# A three-helix minibinder on a Paracoccaceae mobilization protein

The starting design is a 65-residue minibinder that lays three helices across a largely helical, hydrophobic face of a mobilization protein from Paracoccaceae.

Target sequence: MKKQETRDIKIRFTIEEYQEVWKRKEAHQLSFTDYARITMLGRDAARKFPDRKVLGAILTELGKLSFSMQQVAALYLSDPASQHLSLKDFERVQHNIETIRDYIAKAVRL

Starting binder: MTIEEFYAAIYAFFAKWSIEELELLEDILDEEMAGNPAAQFALGIVAPALSEAVEEERRRERRRN

In silico complex, binder last:
């Protein structure tokens, strides 16, 4: 497996600095290393991946959306002449997308 | 509704999102679902609608600047 070339740096914090960074990274539910890299690189929240809890919720909802879309594809293939989705099927897909947006919006604001 | 109407409705839904929201979802799809061809097939209508919404919002931002 190919590995990305990396270089190590050593950064020293006072005890007070370390405790403050730890408190901030816990508030974002990030590892110390991830928080430090995001902060040092000046990346904005709109490009930042969500923490694991929020990402997990988004991936779960994407799985539900994928299942809903597989049912749409199956209907299309079984009877192309009757390519009609029920209002309930559309509402289910809409609900999946709205739920995903709720999580995405939270991640963008933080 | 027809499949064409379904696609238009999904695009219209994404067109209401901010560019930040759209780009984050696009990044998640690229990073987390890229190795799953079956999931990509099932999302085949959603992903193109999302990509079109991102491109349109980027065009709007360029015109404002």
């Amino acid at each position: 497996m190919k590995k990305q070339e990396t270089r190590d740096i050593k950064i020293r914090f006072t005890i007070e600095e370390y405790q403050e960074v730890w408190k901030r990274k816990e508030a974002h539910q990030l590892s110390f290393t991830d928080y430090a890299r995001i902060t040092m690189l000046g990346r904005d929240a709109a490009r930042k991946f969500p923490d694991r809890k929020v990402l997990g919720a988004i991936l779960t909802e994407l799985g539900k959306l994928s299942f809903s879309m597989q049912q749409v594809a199956a209907l299309y293939l079984s009877d192309p002449a009757s390519q009609h989705l029920s209002l309930k099927d559309f509402e289910r897909v809409q609900h999946n997308i709205e739920t995903i947006r709720d999580y995405i919006a939270k991640a963008v604001r933080l | 509704m027809t499949i064409e109407e379904f696609y238009a409705a999904i695009y219209a839904f994404f067109a209401k999102w901010s560019i930040e929201e759209l780009e984050l979802l696009e990044d998640i799809l690229d990073e987390e679902m890229a190795g799953n061809p079956a999931a990509q097939f099932a999302l085949g209508i959603v992903a193109p609608a999302l990509s079109e919404a991102v491109e349109e919002e980027r065009r709007r931002e360029r015109r404002r600047n």

Binder helix 1 covers target Phe90, Val93 and Ile97. Helix 2 runs from target Arg101 and Ile104 toward Phe49 and Leu59, while helix 3 rests against target Leu65, Ser66 and Met69. All the complexes are models, so structures and binding outcomes alike are predicted rather than measured. Each variant is built on, and compared with, the best design so far, called the template. Mutations always refer to the binder.

## The N-terminus and the helical faces

The first variant is p.Met1Tyr/p.Glu21Thr. Binder Met1 lies against target Leu85 and Phe90, with a main-chain hydrogen bond to Leu85, and binder Glu21 forms a salt bridge with target Arg101. Predicted binding is far worse than the template's. No reliable arrangement of the complex emerges, and the cost cannot be divided between the mutations.

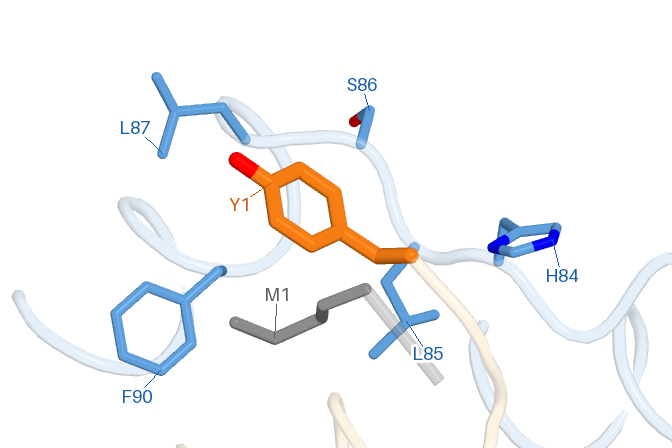
Binder p.Met1Tyr, overlaid on the template's pose near target Leu85 and Phe90, with the old side chain gray, the new one orange and target residues blue. Throughout, dashed lines are the polar contacts of just the one model drawn; a bond that most other predictions lack is treated as absent in the text.

In p.Glu32Tyr, the residue replaced is a helix 2 glutamate lying against target Leu59. Compared with the template, the variant shows a predicted gain in affinity, and it is carried forward. The tyrosine reaches both Leu59 and Leu62 of the target, although binder Asp27 loses its salt bridge to target Arg47. An aromatic ring probably suits this leucine patch better than a carboxylate.

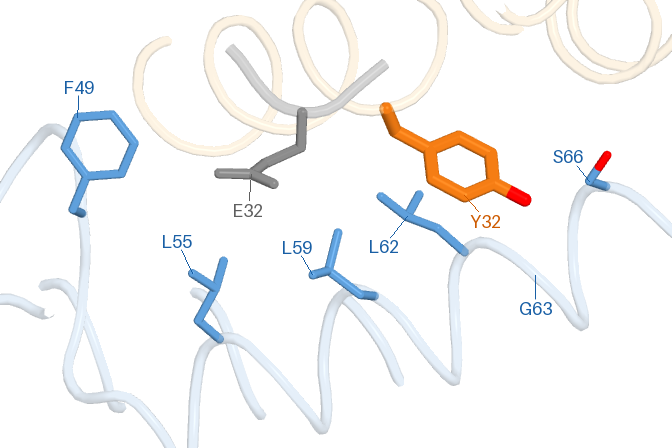
Binder p.Glu32Tyr beside target Leu55, Leu59 and Leu62.

Next comes p.Phe13Thr/p.Ala38Ile. Binder Phe13 covers target Gln94, Ile97 and Glu98, while Ala38 only grazes target Ser66. With both substitutions the binder is predicted to bind more strongly, and it becomes the template. Thr13 hydrogen-bonds to target Gln94, and Ile38 brushes target Gln70. The new hydrogen bond may help, but neither mutation is tested alone.

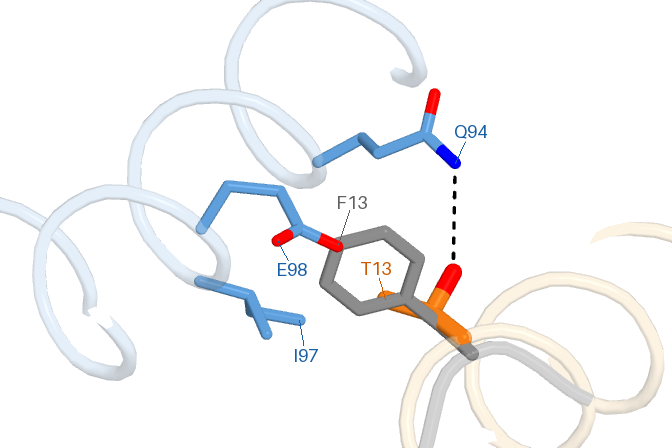
Binder p.Phe13Thr beside target Gln94, Ile97 and Glu98.

The variant p.Met1Gln/p.Phe6Met/p.Tyr32Asn changes Met1 on target Leu85 and Phe90, Tyr32 on target Leu62, and Phe6, which sits among target Met69, Val72, Leu85, Phe90 and Val93. Its computed binding is much worse than the template's. The binder shifts, Met6 keeps only part of the pocket, and both new amides make just glancing contact. Lost hydrophobic packing at several sites is the likely cause.

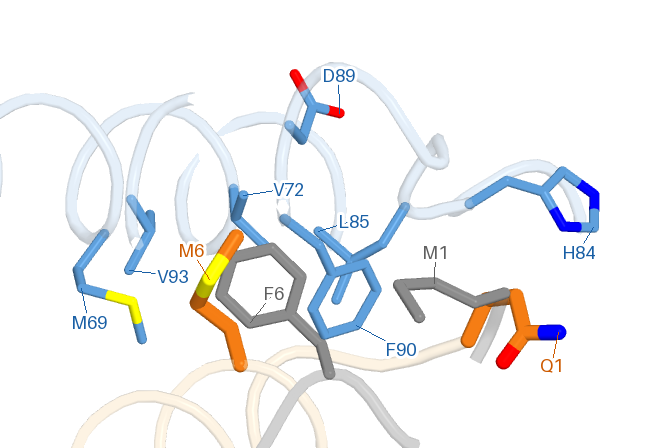
Binder p.Met1Gln/p.Phe6Met among target Met69, Leu85, Phe90 and Val93.

On helix 3, p.Ala42Trp replaces an alanine tucked against target Ser66, Met69 and Gln70. Relative to the template, the model shows a large loss of affinity. The indole contacts target Leu65 and Met69 and hydrogen-bonds to Ser66, but the binder moves, and its Leu25, Tyr32 and Phe41 lose contacts. There seems to be too little room for such bulk.

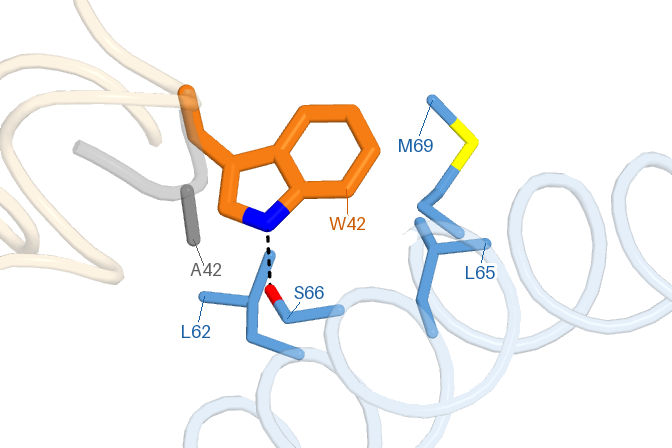
Binder p.Ala42Trp near target Leu65, Ser66 and Met69, with the template overlaid on the new pose.

## Around the target's Phe90–Arg101 helix

Binder Trp17, in the loop after helix 1, leans on target Ile97 and Arg101. Bearing p.Trp17Leu, the binder is expected to bind far less strongly. It docks differently, with Leu17 against target Val93 and Asn96. The broad indole may help set the binder's position along this helix.

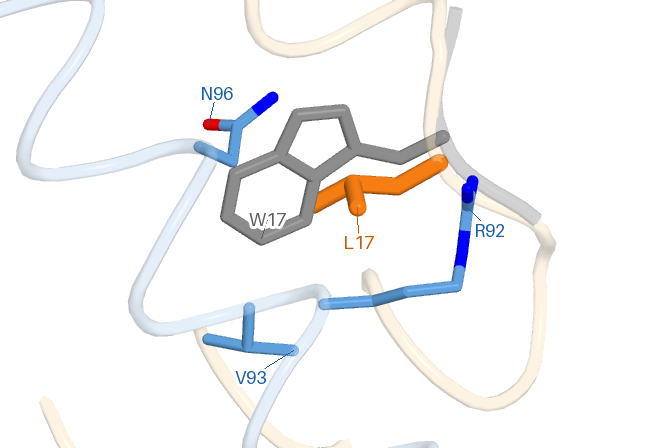
Binder p.Trp17Leu near target Arg92, Val93 and Asn96, with the template overlaid on the new pose.

The pair p.Phe6Leu/p.Ser51Ala alters the ring in the pocket around target Phe90, and a serine with no lasting target contact. Predicted binding is worse than the template's. Leu6 retains target Met69, Leu85 and Phe90 but misses Val72 and Val93, and binder Ala51 remains unengaged. An underfilled pocket is plausible, though the two changes are not separated.

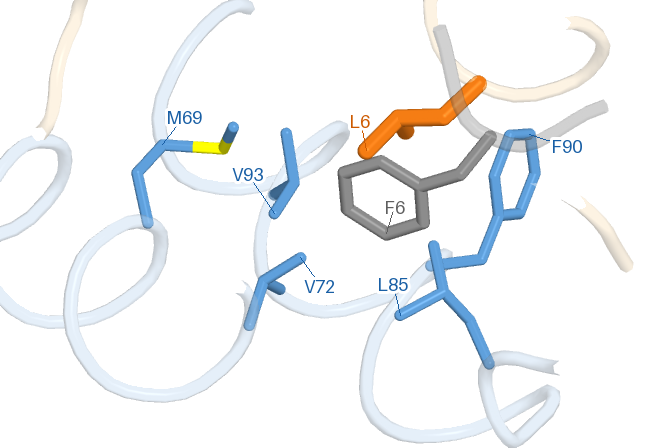
Binder p.Phe6Leu among target Met69, Val72, Leu85, Phe90 and Val93.

With p.Glu21Leu, the change falls on the glutamate that pairs with target Arg101 and touches Ile104. Against the template, the variant shows a computed loss of affinity. Leucine contacts target Arg101, Ile104 and Ala105, but the salt bridge is gone, as is the hydrogen bond from the binder's Lys16 backbone to that arginine. Packing apparently cannot replace these polar interactions.

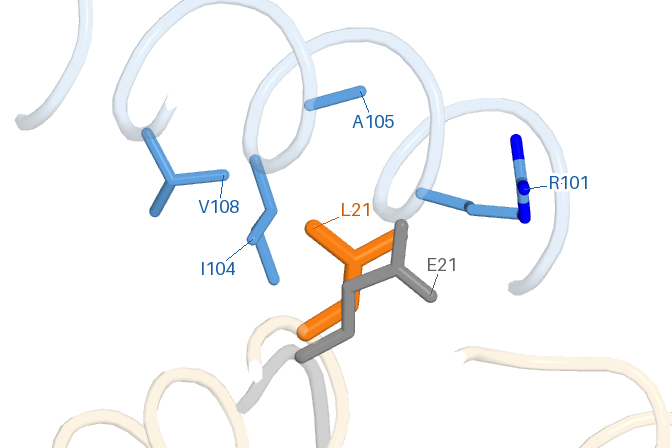
Binder p.Glu21Leu beside target Arg101, Ile104 and Ala105.

## The hydrophobic center and its flanks

In p.Ile10Glu/p.Ile28Leu/p.Tyr32Ala, the outgoing Ile10 touches target Phe90 and Ile97, Ile28 touches target Leu55 and Ile58, and Tyr32 touches target Leu62. This binder is predicted to bind much less strongly, and it cannot be placed with confidence. Burying a carboxylate and removing a ring could both contribute.

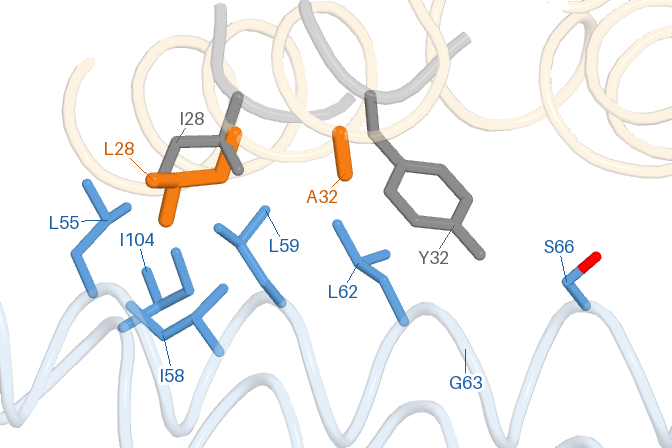
Binder p.Ile28Leu/p.Tyr32Ala, overlaid on the template's pose near target Leu55, Ile58 and Leu62.

The helix 3 variant p.Phe41Arg/p.Leu43Ile replaces a ring on target Ala73, Ala74 and Leu77, and a leucine on target Leu65, Ser66 and Met69. Modeled binding is worse than the template's. Arg41 finds no stable partner and Ile43 keeps only target Ser66, which suggests that both cover this mostly nonpolar helix less well.

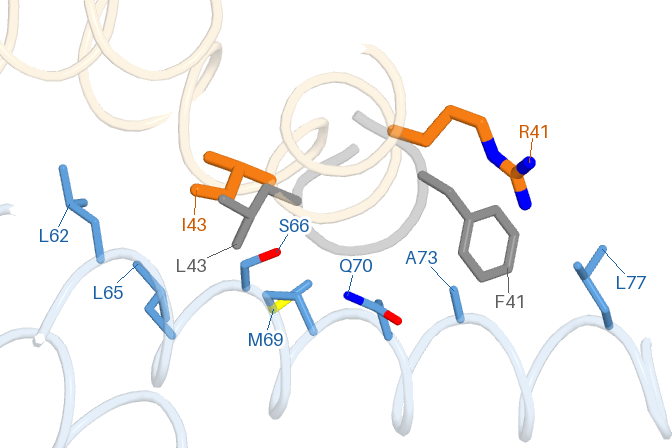
Binder p.Phe41Arg/p.Leu43Ile along target Leu65, Ser66, Met69, Ala73 and Leu77.

The variant p.Phe14Pro/p.Leu24Phe/p.Ala39Phe involves every binder helix. Phe14 rests on target Ile97, Leu24 meets target Phe49 and Ile104, and Ala39 skims target Ser66. Compared with the template, predicted affinity drops sharply, and there is no dependable pose to inspect. Proline may disrupt helix 1, and the added rings may crowd their neighbors.

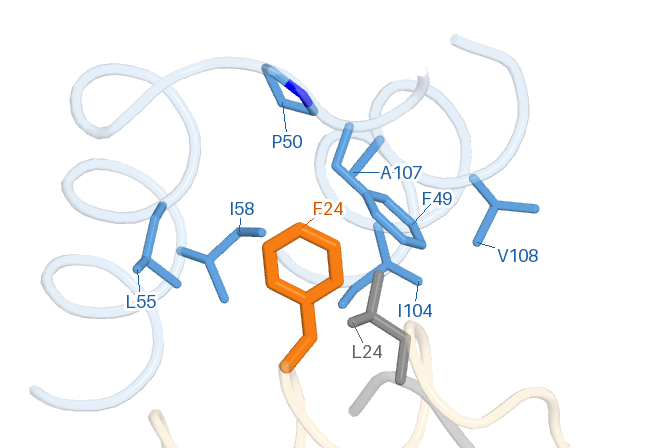
Binder p.Leu24Phe, overlaid on the template's pose near target Phe49, Pro50 and Ile104.

Binder Ala34 lies in the loop between helices 2 and 3, without persistent target contact. Carrying p.Ala34Pro, the binder is computed to bind less strongly. Pro34 also stays clear, but the pose shifts, separating binder Leu25 from target Ile100 and binder Tyr32 from target Leu62. The effect is probably indirect, through the loop's geometry.

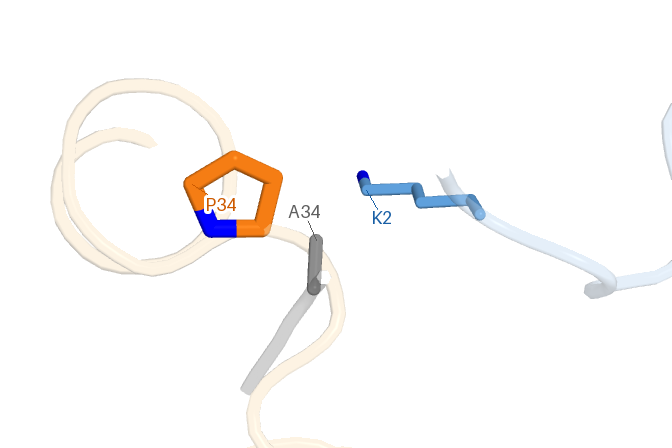
Binder p.Ala34Pro shown with target Lys2.

The single mutation p.Phe14Glu replaces the ring lying on target Ile97. Predicted binding is far worse than the template's, with no well-defined complex. A charge is probably poorly tolerated against that isoleucine, and the ring may also support the binder's own fold.

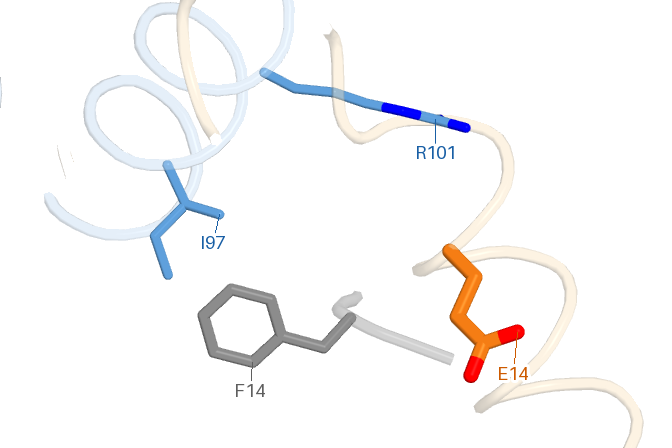
Binder p.Phe14Glu, overlaid on the template's pose near target Ile97 and Arg101.

In p.Phe6Met/p.Ile10Glu/p.Lys16Ser, the changes affect Phe6 in its pocket, Ile10 on target Phe90 and Ile97, and Lys16, whose backbone hydrogen-bonds to target Arg101. Relative to the template, there is a large predicted loss of affinity, and the docking is again uncertain. Both variants containing Glu10 behave this way, which casts suspicion on that charge without isolating it.

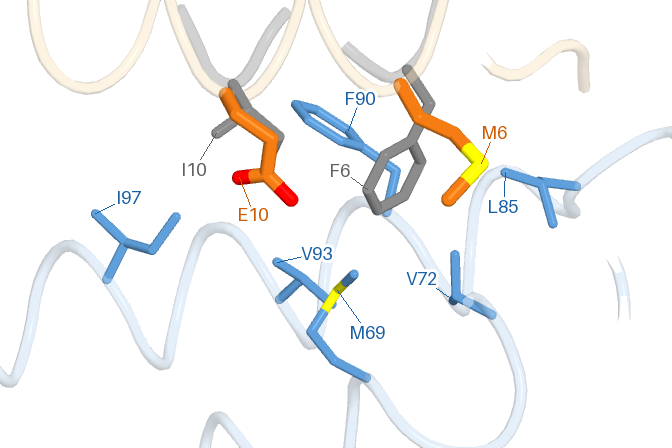
Binder p.Phe6Met/p.Ile10Glu, overlaid on the template's pose near target Met69, Phe90, Val93 and Ile97.

## From target Ser66 across to Ile97

The pair p.Thr2Ser/p.Ala42Ser changes a threonine that brushes the target's Gln83–Leu85 loop and the alanine against target Ser66, Met69 and Gln70. With these substitutions the binder is expected to bind far less strongly. It adopts another pose, putting Ser42 on target Ala57 and Ile58. The contacts do not explain why such small changes move it.

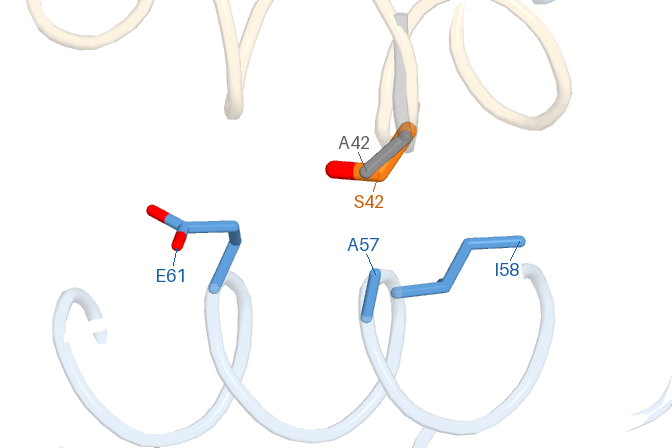
Binder p.Ala42Ser near target Ala57, Ile58 and Glu61, with the template overlaid on the new pose.

The variant p.Phe6Leu/p.Ile10Phe/p.Ala42Ser changes that same alanine, together with Phe6 in the pocket and Ile10 on target Phe90 and Ile97. Predicted binding is better than the template's, and all three mutations are carried forward. Leu6 holds target Leu85 and Phe90, while Phe10 touches target Ile97 and takes over Met69 and Val93. Ser42 keeps the alanine's contacts and adds a hydrogen bond to target Ser66. The binder's Met1 backbone now bonds to target Tyr76 and Gln83 instead of Leu85.

Leu6 and Ser42 each appear earlier in a poorer variant, so context seems to matter. The ring at position 10 plausibly fills space vacated at position 6, although no single mutation can take the credit.

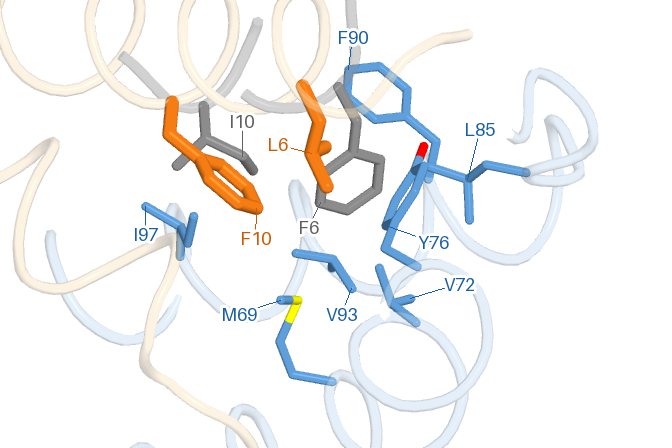
Binder p.Phe6Leu/p.Ile10Phe among target Met69, Leu85, Phe90, Val93 and Ile97.

On this template, p.Phe14Leu exchanges the ring on target Ile97 for an aliphatic side chain. The comparison shows a large loss of computed affinity. Leu14 hardly reaches that isoleucine, and the binder's N-terminal hydrogen bonds rearrange. Together with the glutamate result, this suggests that position 14 needs the ring's size as well as its hydrophobicity.

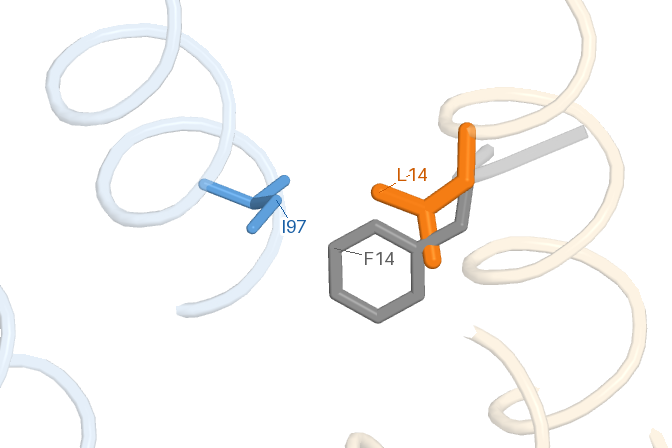
Binder p.Phe14Leu beside target Ile97.

## The start of binder helix 2

In p.Glu21Arg/p.Ile38Trp/p.Leu43Ser, the original Glu21 pairs with target Arg101, Ile38 lies on target Gln70, and Leu43 covers target Leu65, Ser66 and Met69. The mutated binder is predicted to bind much less strongly and has no trustworthy placement. Repulsion between arginines, added bulk and lost hydrophobic contact are all possible causes.

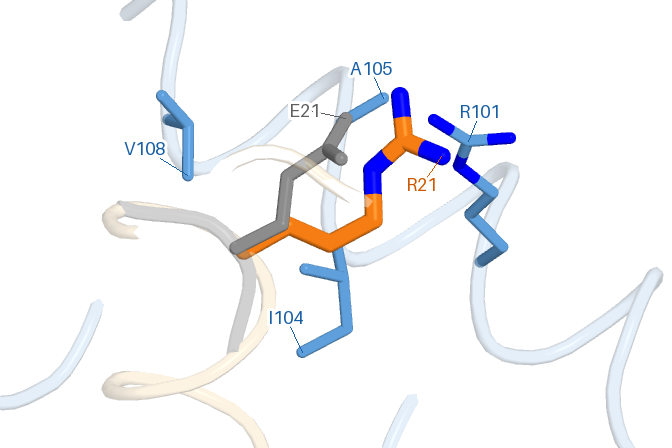
Binder p.Glu21Arg, overlaid on the template's pose near target Arg101, Ile104 and Ala105.

The mutation p.Glu20Lys reverses the charge of a residue touching target Val108. Modeled binding is worse than the template's. In a shifted pose, Lys20 forms a salt bridge with target Asp89 and a hydrogen bond to the target's His84 backbone. Meanwhile binder Ile28 leaves target Leu55, and binder Tyr32 leaves target Leu59. The new polar contacts apparently do not repay the lost packing.

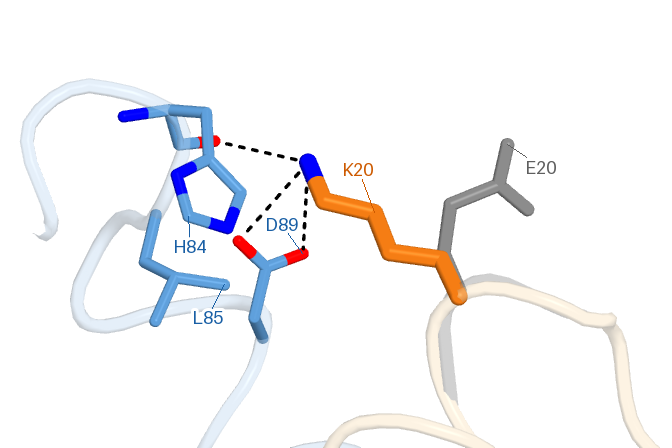
Binder p.Glu20Lys near target His84, Leu85 and Asp89, with the template overlaid on the new pose.

## The interface as a whole

The best design of the series carries p.Phe6Leu/p.Ile10Phe/p.Phe13Thr/p.Glu32Tyr/p.Ala38Ile/p.Ala42Ser. Its complex is confidently modeled, and its predicted binding is far better than the starting design's.

Final binder: MTIEELYAAFYATFAKWSIEELELLEDILDEYMAGNPIAQFSLGIVAPALSEAVEEERRRERRRN

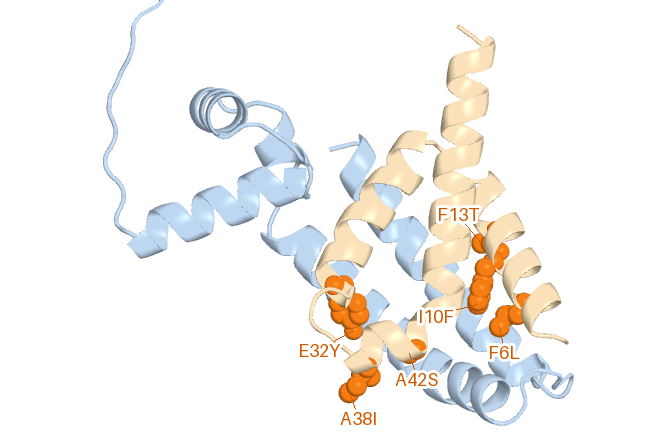
The whole final complex, with the target pale blue, the binder pale orange and side chains that differ from the start as orange spheres.

The predictions favor continuous hydrophobic cover of target Met69, Phe90, Val93 and Ile97. On the binder, that means a phenylalanine at position 6 or 10 with an aliphatic partner at the other, along with Phe14 and Trp17. Toward the flanks they favor Tyr32 over the target's leucine patch and, judging from a combined change, Phe41 and Leu43 on helix 3.

Polar side chains are favored where they have a partner: binder Glu21 opposite target Arg101 and, less certainly, Thr13 by target Gln94 and a small Ser42 by target Ser66. The models argue against a smaller or charged residue at binder position 14, bulk at 42, proline at 34 and lysine at 20, and probably against an acid at 10 or a base at 21. They also disfavor new contacts that come at the price of pulling helix 2 away from the target's leucines.